Researcher: Which surface does the binder cover? The target is a DUF5348 domain-containing protein from Alicyclobacillus, possibly just one domain of it: MQRAVLRYLKEYDRWVAEVGEEMFSLHCGEGFELHMGRRKVPCRIEMGRTWYVIMEDIPLVLMQNRTYRISIDL

The starting binder is a nanobody, numbered sequentially along its chain: QVQLVESGGGSVQAGGSLRLSCAASGSTSSIVTIGWFRQAPGKEREGVAALFKAIDKAYYADSVKGRFTVSLDNAKNTVYLQMNSLKPEDTALYYCAATTGLNVSLLSPKSYAYWGQGTQVTVSA

Predicted starting complex, target first:
């Protein structure tokens, strides 16, 4: 698991993970841990009509205009 | 489908400055990242700086941080490398490169598909 910055790229309709000088686009079904203060919450990214995540069994849409701190296995 | 042309190389004394230009043409809207690379004689090509176009964010090799600056002129499809406080060890053939992929090691030549011909920078003591 590596710490990354998760960012939405509107031009490409893709969520990408940034680890230092490396960038990786996420695929449907990929899991990561979302950092919420001191908590790390397991998530899985999915594609329906738009991108959403399953967070603790709840489907929700991340805000596309902000970045998120995550841990991910790349 | 992407063409890159570097310019602005030359000879300068240590401590001097140069500004390199990389003019992009062709399918420029598909470019995700533009990088600057350099190769000295007998050495491998190494990453110097890169620009992630969509968010206008620059990345630098540790050896050039604080001395080199990347910038973009979107209207001209031109990326610049401002090189200040030049040292003899900066002497190299400098290349501009581009990739259209979203999986990129920003300072690795292997991530880049399109390359310019290079412009020589020579820094004398």
């Amino acid at each position: 698991m590596q710490r990354a910055v998760l960012r939405y790229l509107k031009e490409y309709d893709r969520w990408v993970a940034e680890v230092g000088e490396e960038m990786f686009s996420l695929h449907c079904g990929e899991g990561f841990e979302l950092h919420m203060g001191r908590r790390k919450v397991p998530c899985r990214i999915e594609m329906g009509r738009t991108w959403y995540v399953i967070m603790e069994d709840i489907p929700l849409v991340l805000m596309q205009n902000r970045t998120y701190r995550i841990s991910i296995d790349l | 489908q992407v063409q890159l042309v570097e310019s602005g190389g030359g000879s300068v004394q240590a401590g001097g400055s140069l500004r390199l230009s990389c003019a992009a043409s062709g399918s420029t809207s598909s470019i995700v990242t533009i990088g600057w690379f350099r190769q000295a004689p007998g050495k491998e090509r190494e990453g110097v700086a890169a620009l992630f176009k969509a968010i206008d964010k620059a990345y630098y090799a540790d050896s050039v941080k604080g001395r080199f600056t990347v910038s973009l002129d979107n209207a001209k499809n031109t990326v610049y490398l401002q090189m200040n406080s030049l040292k003899p060890e900066d002497t190299a053939l400098y290349y501009c490169a581009a990739t259209t992929g979203l999986n990129v090691s920003l300072l690795s030549p292997k991530s880049y598909a399109y390359w310019g011909q290079g412009t020589q920078v020579t820094v004398s003591a």

Modeller: It covers a patch of strands and loops with both oily and charged side chains. The binder's CDR1 touches target Tyr12, and its CDR2 lies over Arg7, Leu9, Glu18 and Met23. CDR3 follows the target from Glu21 to Ser25, forming backbone hydrogen bonds, and also reaches Tyr12 and Arg14. All structures and outcomes here come from computer prediction, with nothing measured in an assay.

Researcher: Each trial alters the baseline, the best design so far. What happens with leucine 106 to isoleucine and leucine 107 to valine, in the binder's CDR3?

Modeller: Predicted binding is sharply reduced. Both residues still touch target Glu21, and position 106 keeps its backbone hydrogen bond there, but it loses Met23. In CDR2, binder Phe52 and Tyr59 also lose contacts. Side chains that branch close to the backbone may fit this stretch poorly, though the two swaps can't be judged separately.

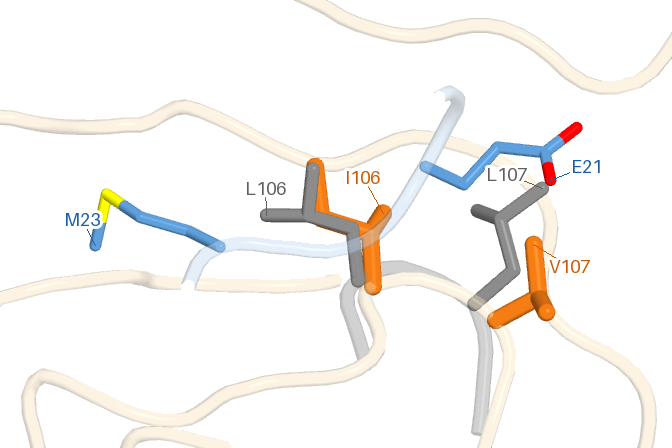
Leucine 106 to isoleucine and leucine 107 to valine near Glu21 and Met23, with old side chains gray, new ones orange and target residues blue. Here and below, any dashes link polar atoms that lie close in one sampled model; the description keeps to bonds found in a majority of the models.

Researcher: What about asparagine 103 to threonine, in the same loop?

Modeller: That is expected to hurt a great deal. Threonine keeps the hydrogen bond to the backbone of target Ser25 and adds contact with Phe24, while binder Leu102 loses touch with Ser25. Such modest changes don't explain so large a drop.

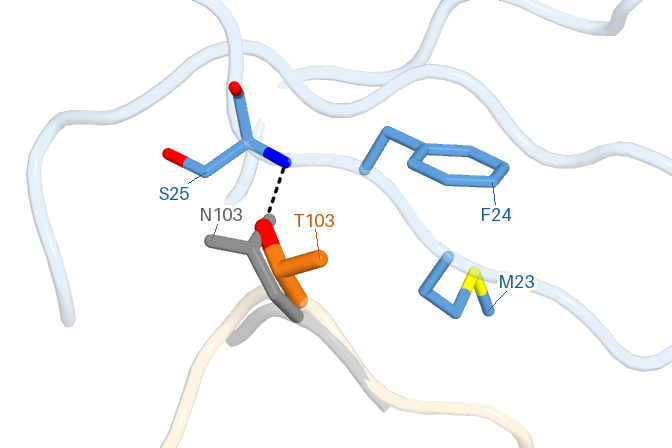
Asparagine 103 to threonine beside target Met23, Phe24 and Ser25.

Researcher: And valine 104 to tyrosine with serine 105 to arginine?

Modeller: This is expected to be a far weaker binder. In the baseline, Val104 rests against target Met23 and pairs with its backbone, while Ser105 hydrogen-bonds to Glu22. The variant can't be placed reliably, so its contacts are unknown. Arginine might seem suited to a glutamate, but one or both larger side chains may crowd the close approach of the backbones.

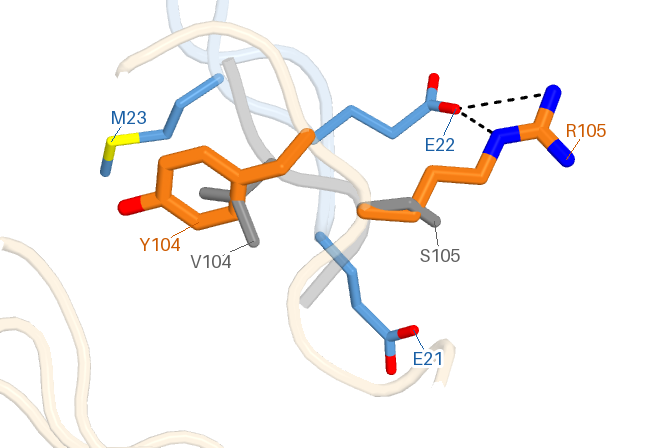
Valine 104 to tyrosine and serine 105 to arginine near target Glu21, Glu22 and Met23.

Researcher: In CDR2, how does alanine 54 to valine fare?

Modeller: Predicted binding is essentially unchanged. Alanine only grazes Glu11 and Tyr12 in a target loop, and valine settles against both. There seems to be room for it, but the added contact brings no clear gain, so the starting design remains the baseline.

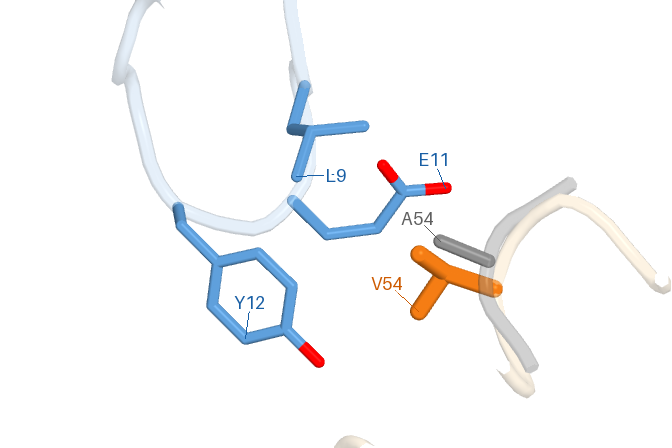
Alanine 54 to valine near target Leu9, Glu11 and Tyr12.

Researcher: Nearby, what does lysine 57 to aspartate do?

Modeller: Predicted affinity is much lower. Binder Lys57 forms a salt bridge with target Glu18, although it also lies near the positive Arg7. No dependable arrangement emerges for the variant. Aspartate would remove the repulsion from Arg7 but put a negative charge near Glu18, so I infer that the salt bridge matters more.

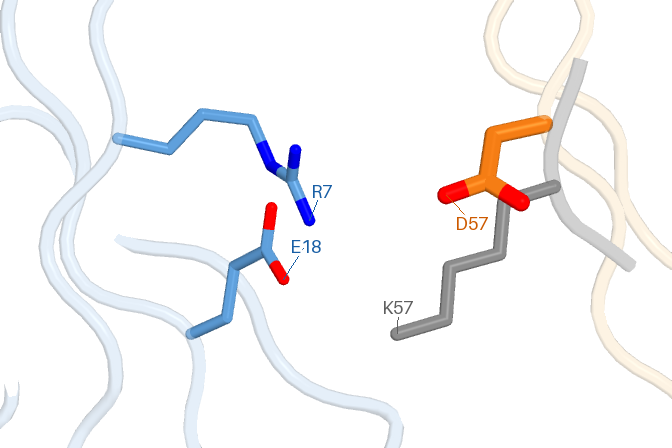
Lysine 57 to aspartate near target Arg7 and Glu18.

Researcher: Suppose the swap is alanine 54 to phenylalanine.

Modeller: It is expected to hurt. The ring lies against target Glu11 and Tyr12, as valine does. However, binder Phe52 loses Leu9, and Tyr59 gives up its hydrogen bond and packing with Glu18, touching Glu21 instead. A group this bulky may displace the rest of CDR2.

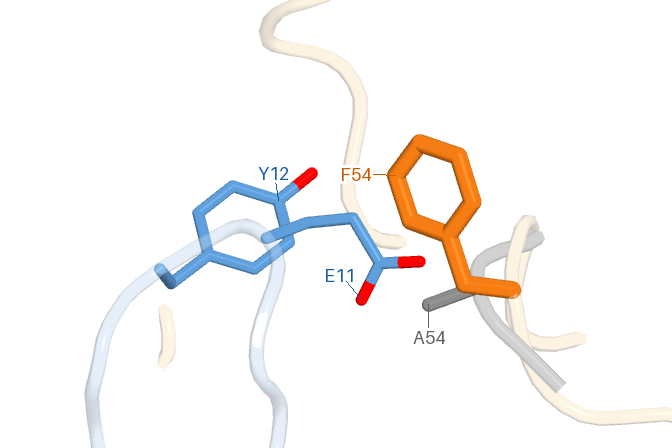
Alanine 54 to phenylalanine beside target Glu11 and Tyr12.

Researcher: How about its neighbour, isoleucine 55 to leucine?

Modeller: Predicted binding is improved, and this becomes the baseline. Isoleucine touches only target Arg7, whereas leucine reaches both Arg7 and Leu9. The two side chains are the same size, but leucine branches farther from the backbone, which probably lets it fit this hydrophobic spot better.

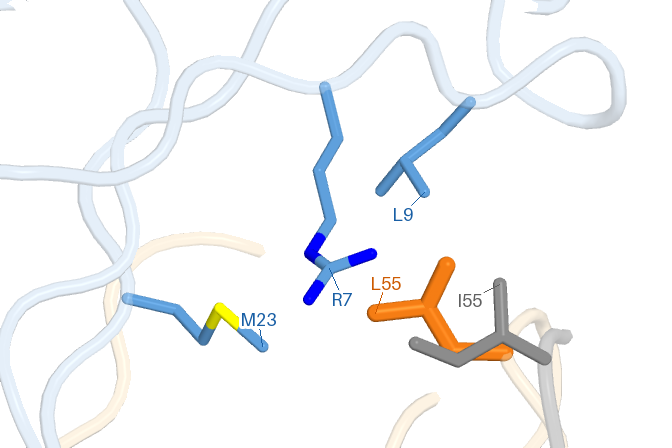
Isoleucine 55 to leucine near target Arg7, Leu9 and Met23.

Researcher: With Leu55 in place, what comes of valine 32 to threonine in CDR1, together with asparagine 103 to threonine?

Modeller: The pair is expected to help, and both swaps join the baseline. Thr32 touches target Tyr12, as valine does. Thr103 keeps the bond to the Ser25 backbone, drops a hydrogen bond that asparagine makes to its side chain, and gains Phe24. Binder Ala54 now meets Leu9 and Tyr12, while Leu102 loses Ser25 and Val104 loses its packing against Met23.

Thr103 alone is strongly unfavorable in the starting design, so its effect may depend on context. Both Thr32 and Leu55 differ here, and neither the contacts nor the comparison shows what causes the reversal.

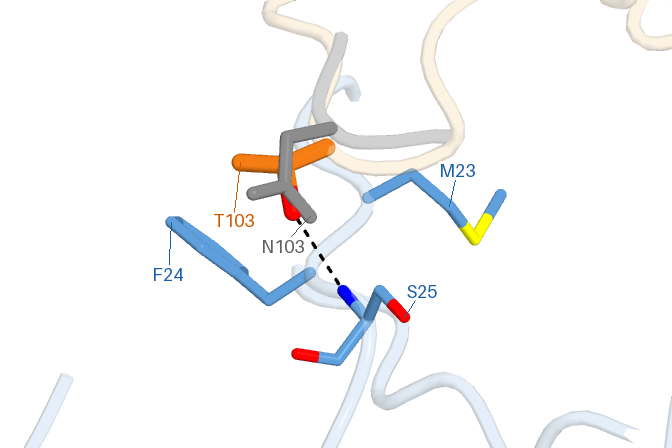
Asparagine 103 to threonine near target Met23, Phe24 and Ser25.

Researcher: What follows from lysine 57 to leucine with valine 104 to proline?

Modeller: Predicted affinity falls steeply, and the binder's position becomes uncertain. Leucine has no charge for the salt bridge to target Glu18. Proline has no backbone amide hydrogen to donate, which could disrupt the pairing with Met23. Either might account for the loss.

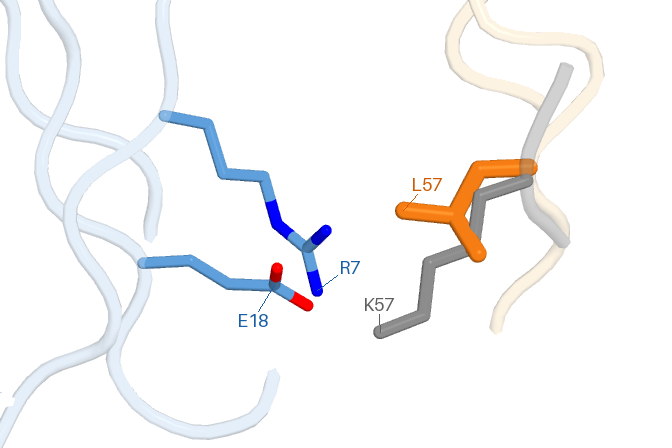
Lysine 57 to leucine near target Arg7 and Glu18, with the variant laid onto the earlier design's pose.

Researcher: And alanine 54 to valine combined with leucine 106 to phenylalanine?

Modeller: This is expected to be a stronger binder, so both swaps carry forward. In this baseline, Leu106 touches only target Glu21. Phenylalanine keeps the backbone bond there and spreads across Glu21, Glu22 and Met23. Val54 trades Leu9 for Glu11 and retains Tyr12. Binder Leu102 gains Met23 and Ser105 nestles against Glu22, although Tyr59 lets go of Glu18. The ring's broad coverage is a plausible reason, but the gain belongs to the pair.

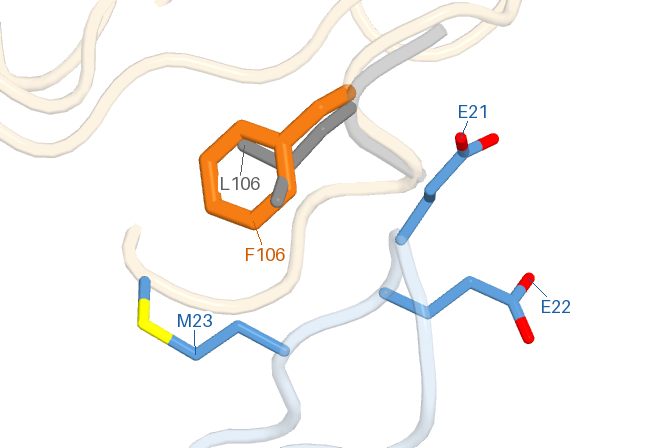
Leucine 106 to phenylalanine over target Glu21, Glu22 and Met23.

Researcher: From there, what does phenylalanine 106 to asparagine do?

Modeller: Predicted binding is greatly reduced. Asparagine keeps the contacts with target Glu21 and even adds a hydrogen bond to its backbone. But it no longer reaches Glu22 or Met23, and binder Leu102 loses Met23 too. Covering methionine and the carbon stems of the glutamates appears to be worth more than the extra polar bond.

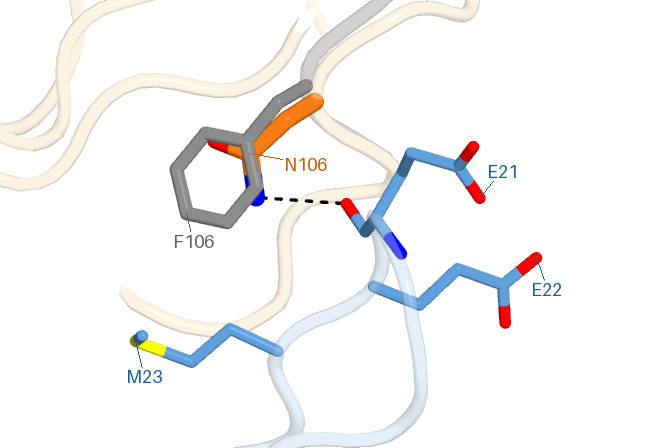
Phenylalanine 106 to asparagine beside target Glu21, Glu22 and Met23.

Researcher: How do phenylalanine 52 to leucine and leucine 102 to valine fare together?

Modeller: They are expected to hurt. In CDR2, Leu52 holds on to target Met23 but loses Leu9. In CDR3, Val102 keeps Tyr12 and loses Arg14 and Met23, gaining contact and a backbone hydrogen bond with Ser25. Both side chains shrink, which probably leaves the central hydrophobic patch less well filled.

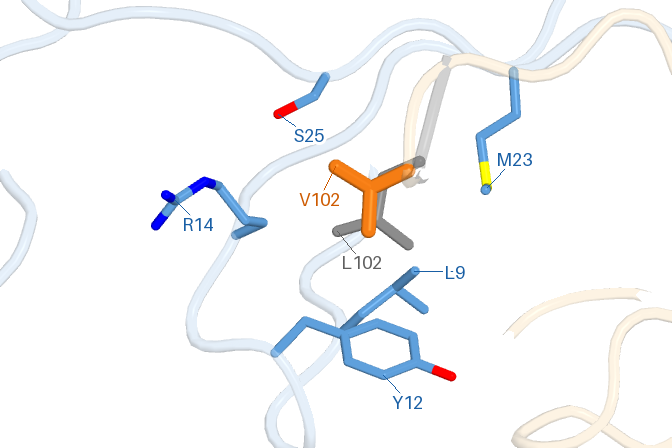
Leucine 102 to valine among target Leu9, Tyr12, Arg14, Met23 and Ser25.

Researcher: What about phenylalanine 106 to leucine with lysine 110 to glutamate, both in CDR3?

Modeller: Predicted affinity is lower. Leucine retains target Glu21 and Met23 but misses Glu22. Binder Leu102 and Ser105 also lose packing, while Tyr59 recovers Glu18 and Val54 gains Leu9. Neither residue at position 110 touches the target consistently. The smaller side chain at 106 may be responsible, but added negative charge could also matter against this glutamate-rich surface.

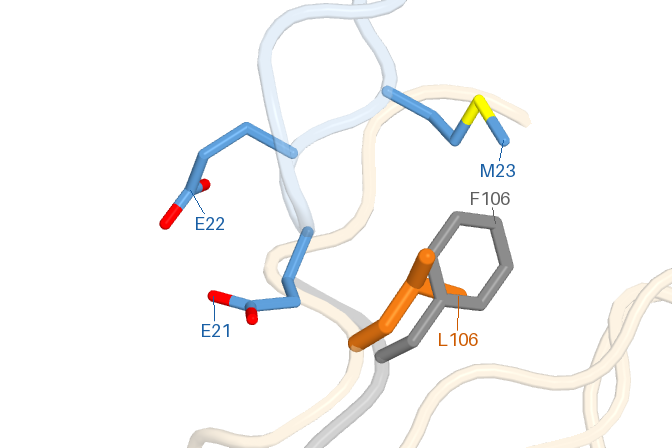
Phenylalanine 106 to leucine beside target Glu21, Glu22 and Met23.

Researcher: And threonine 32 to tryptophan with valine 104 to phenylalanine?

Modeller: The variant is expected to be a much weaker binder, and it has no trustworthy placement on the target. Baseline Thr32 sits against target Tyr12, and Val104 pairs with the Met23 backbone. Large rings may not fit at one or both sites. Position 104 never changes alone in these comparisons, so its size limit is only a suspicion.

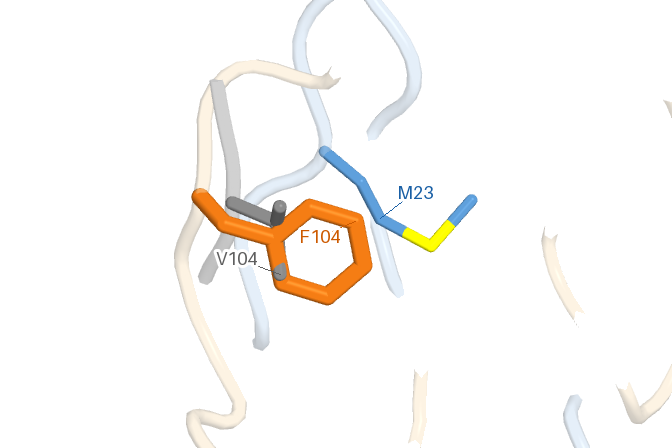
Valine 104 to phenylalanine beside target Met23.

Researcher: Back in CDR2, what is the effect of leucine 55 to tyrosine?

Modeller: It is expected to hurt badly. Tyrosine still touches target Arg7 and Leu9, and adds a hydrogen bond to Glu18. Binder Lys57, however, loses its salt bridge to that glutamate, and Val54 loses Glu11, though Leu102 gains Leu9. The tyrosine seems to compete with lysine, replacing a charged pair with a less useful neutral bond.

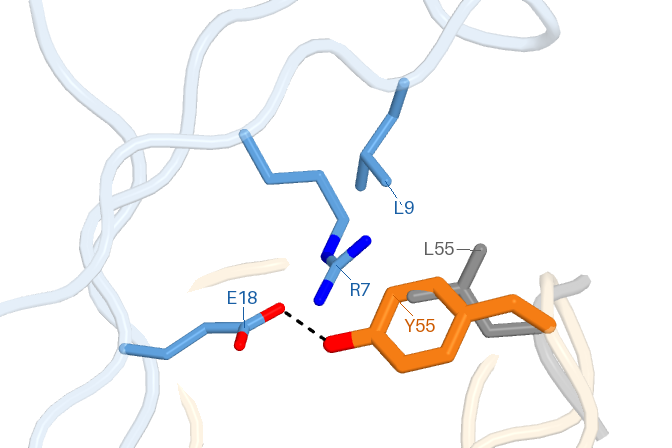
Leucine 55 to tyrosine near target Arg7, Leu9 and Glu18.

Researcher: What happens with threonine 103 to tyrosine and phenylalanine 106 to histidine?

Modeller: Predicted binding drops sharply, and the complex is too uncertain for its contacts to be read. Tyrosine may be too large for threonine's place by target Phe24 and Ser25. Histidine is more polar than phenylalanine and may suit Met23 less well. I can't apportion the loss between them.

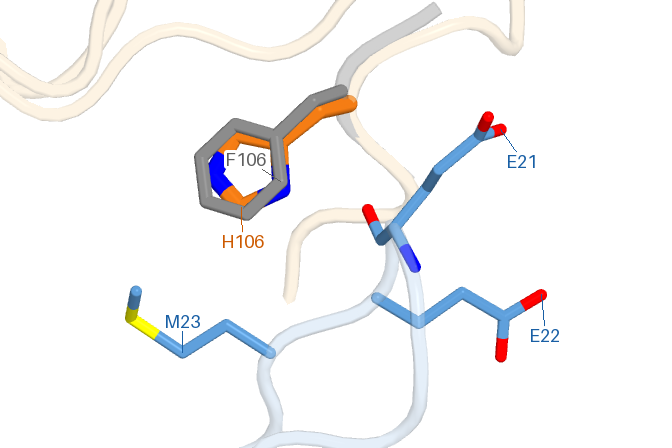
Phenylalanine 106 to histidine near target Glu21, Glu22 and Met23.

Researcher: How about leucine 102 to isoleucine with threonine 103 to isoleucine?

Modeller: Predicted affinity is far lower. Ile102 keeps target Tyr12 and Arg14 but loses Met23. Ile103 touches Ser25, but loses Phe24 and the hydrogen bond to the Ser25 backbone, which its purely hydrocarbon side chain cannot supply. Both the lost packing and the lost bond could contribute.

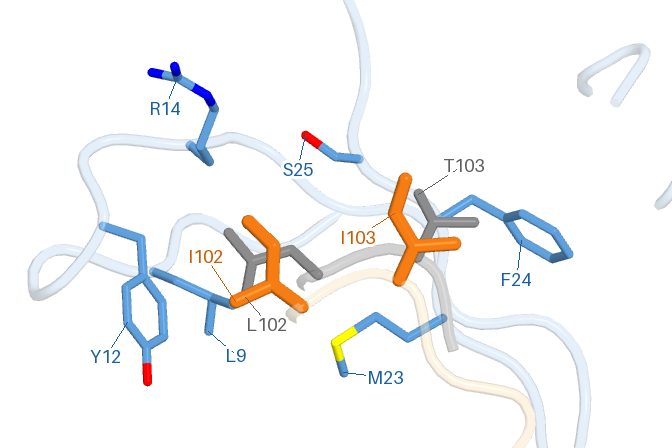
Leucine 102 to isoleucine and threonine 103 to isoleucine among target Leu9, Tyr12, Arg14, Met23, Phe24 and Ser25.

Researcher: And threonine 103 to aspartate?

Modeller: That is expected to be a weaker binder. Aspartate hydrogen-bonds to both the backbone and side chain of target Ser25, but loses Phe24. Binder Leu102 loses Met23, Val54 trades Glu11 for Leu9, and Tyr59 regains Glu18. In this setting, the extra hydrogen bonding apparently fails to offset the lost packing or the added charge.

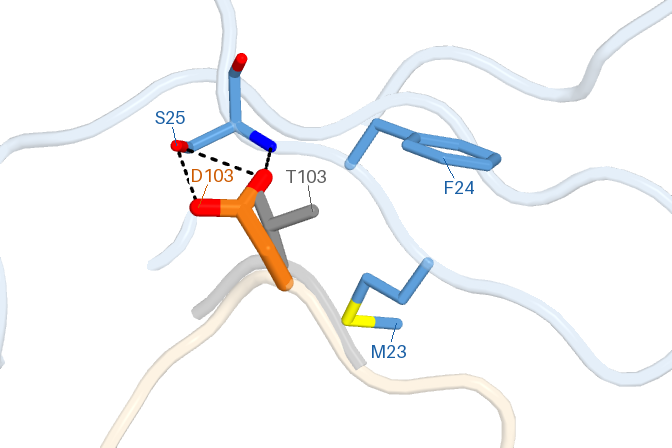
Threonine 103 to aspartate beside target Met23, Phe24 and Ser25.

Researcher: Which design comes out best overall?

Modeller: The one carrying Thr32, Val54, Leu55, Thr103 and Phe106. Its predicted binding is much improved over the start, and its interface is modelled with confidence. Its sequence is: QVQLVESGGGSVQAGGSLRLSCAASGSTSSITTIGWFRQAPGKEREGVAALFKVLDKAYYADSVKGRFTVSLDNAKNTVYLQMNSLKPEDTALYYCAATTGLTVSFLSPKSYAYWGQGTQVTVSA

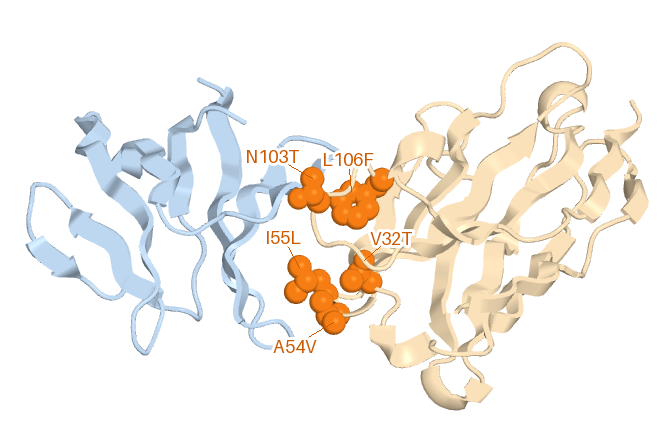
The final complex, with the target pale blue, the binder pale orange and side chains that differ from the start as orange spheres.

Researcher: So what does this target want from a binder?

Modeller: The predictions favor a CDR3 that pairs with the target backbone at Glu21 and Met23, through binder positions 106 and 104. They favor phenylalanine at 106 to cover Glu21 through Met23, with compact Val104 and Ser105 beside it. Position 103 does best with a small, neutral hydrogen-bonding group toward Ser25, though the choice between threonine and asparagine depends on context.

Binder Phe52, Leu55 and Leu102 supply hydrophobic cover across target Arg7, Leu9, Tyr12, Arg14 and Met23. Modest side chains at binder 32 and 54 suit the Tyr12 loop, and a positive Lys57 pairs with target Glu18.

The predictions argue against bulky rings at 54 or 55, an acid at 57 or 103, and a small polar residue at 106. Less certainly, they disfavor shrinking 52 and 102, or putting a ring or proline at 104. An added hydrogen bond tends not to pay when it costs hydrophobic cover or the salt bridge.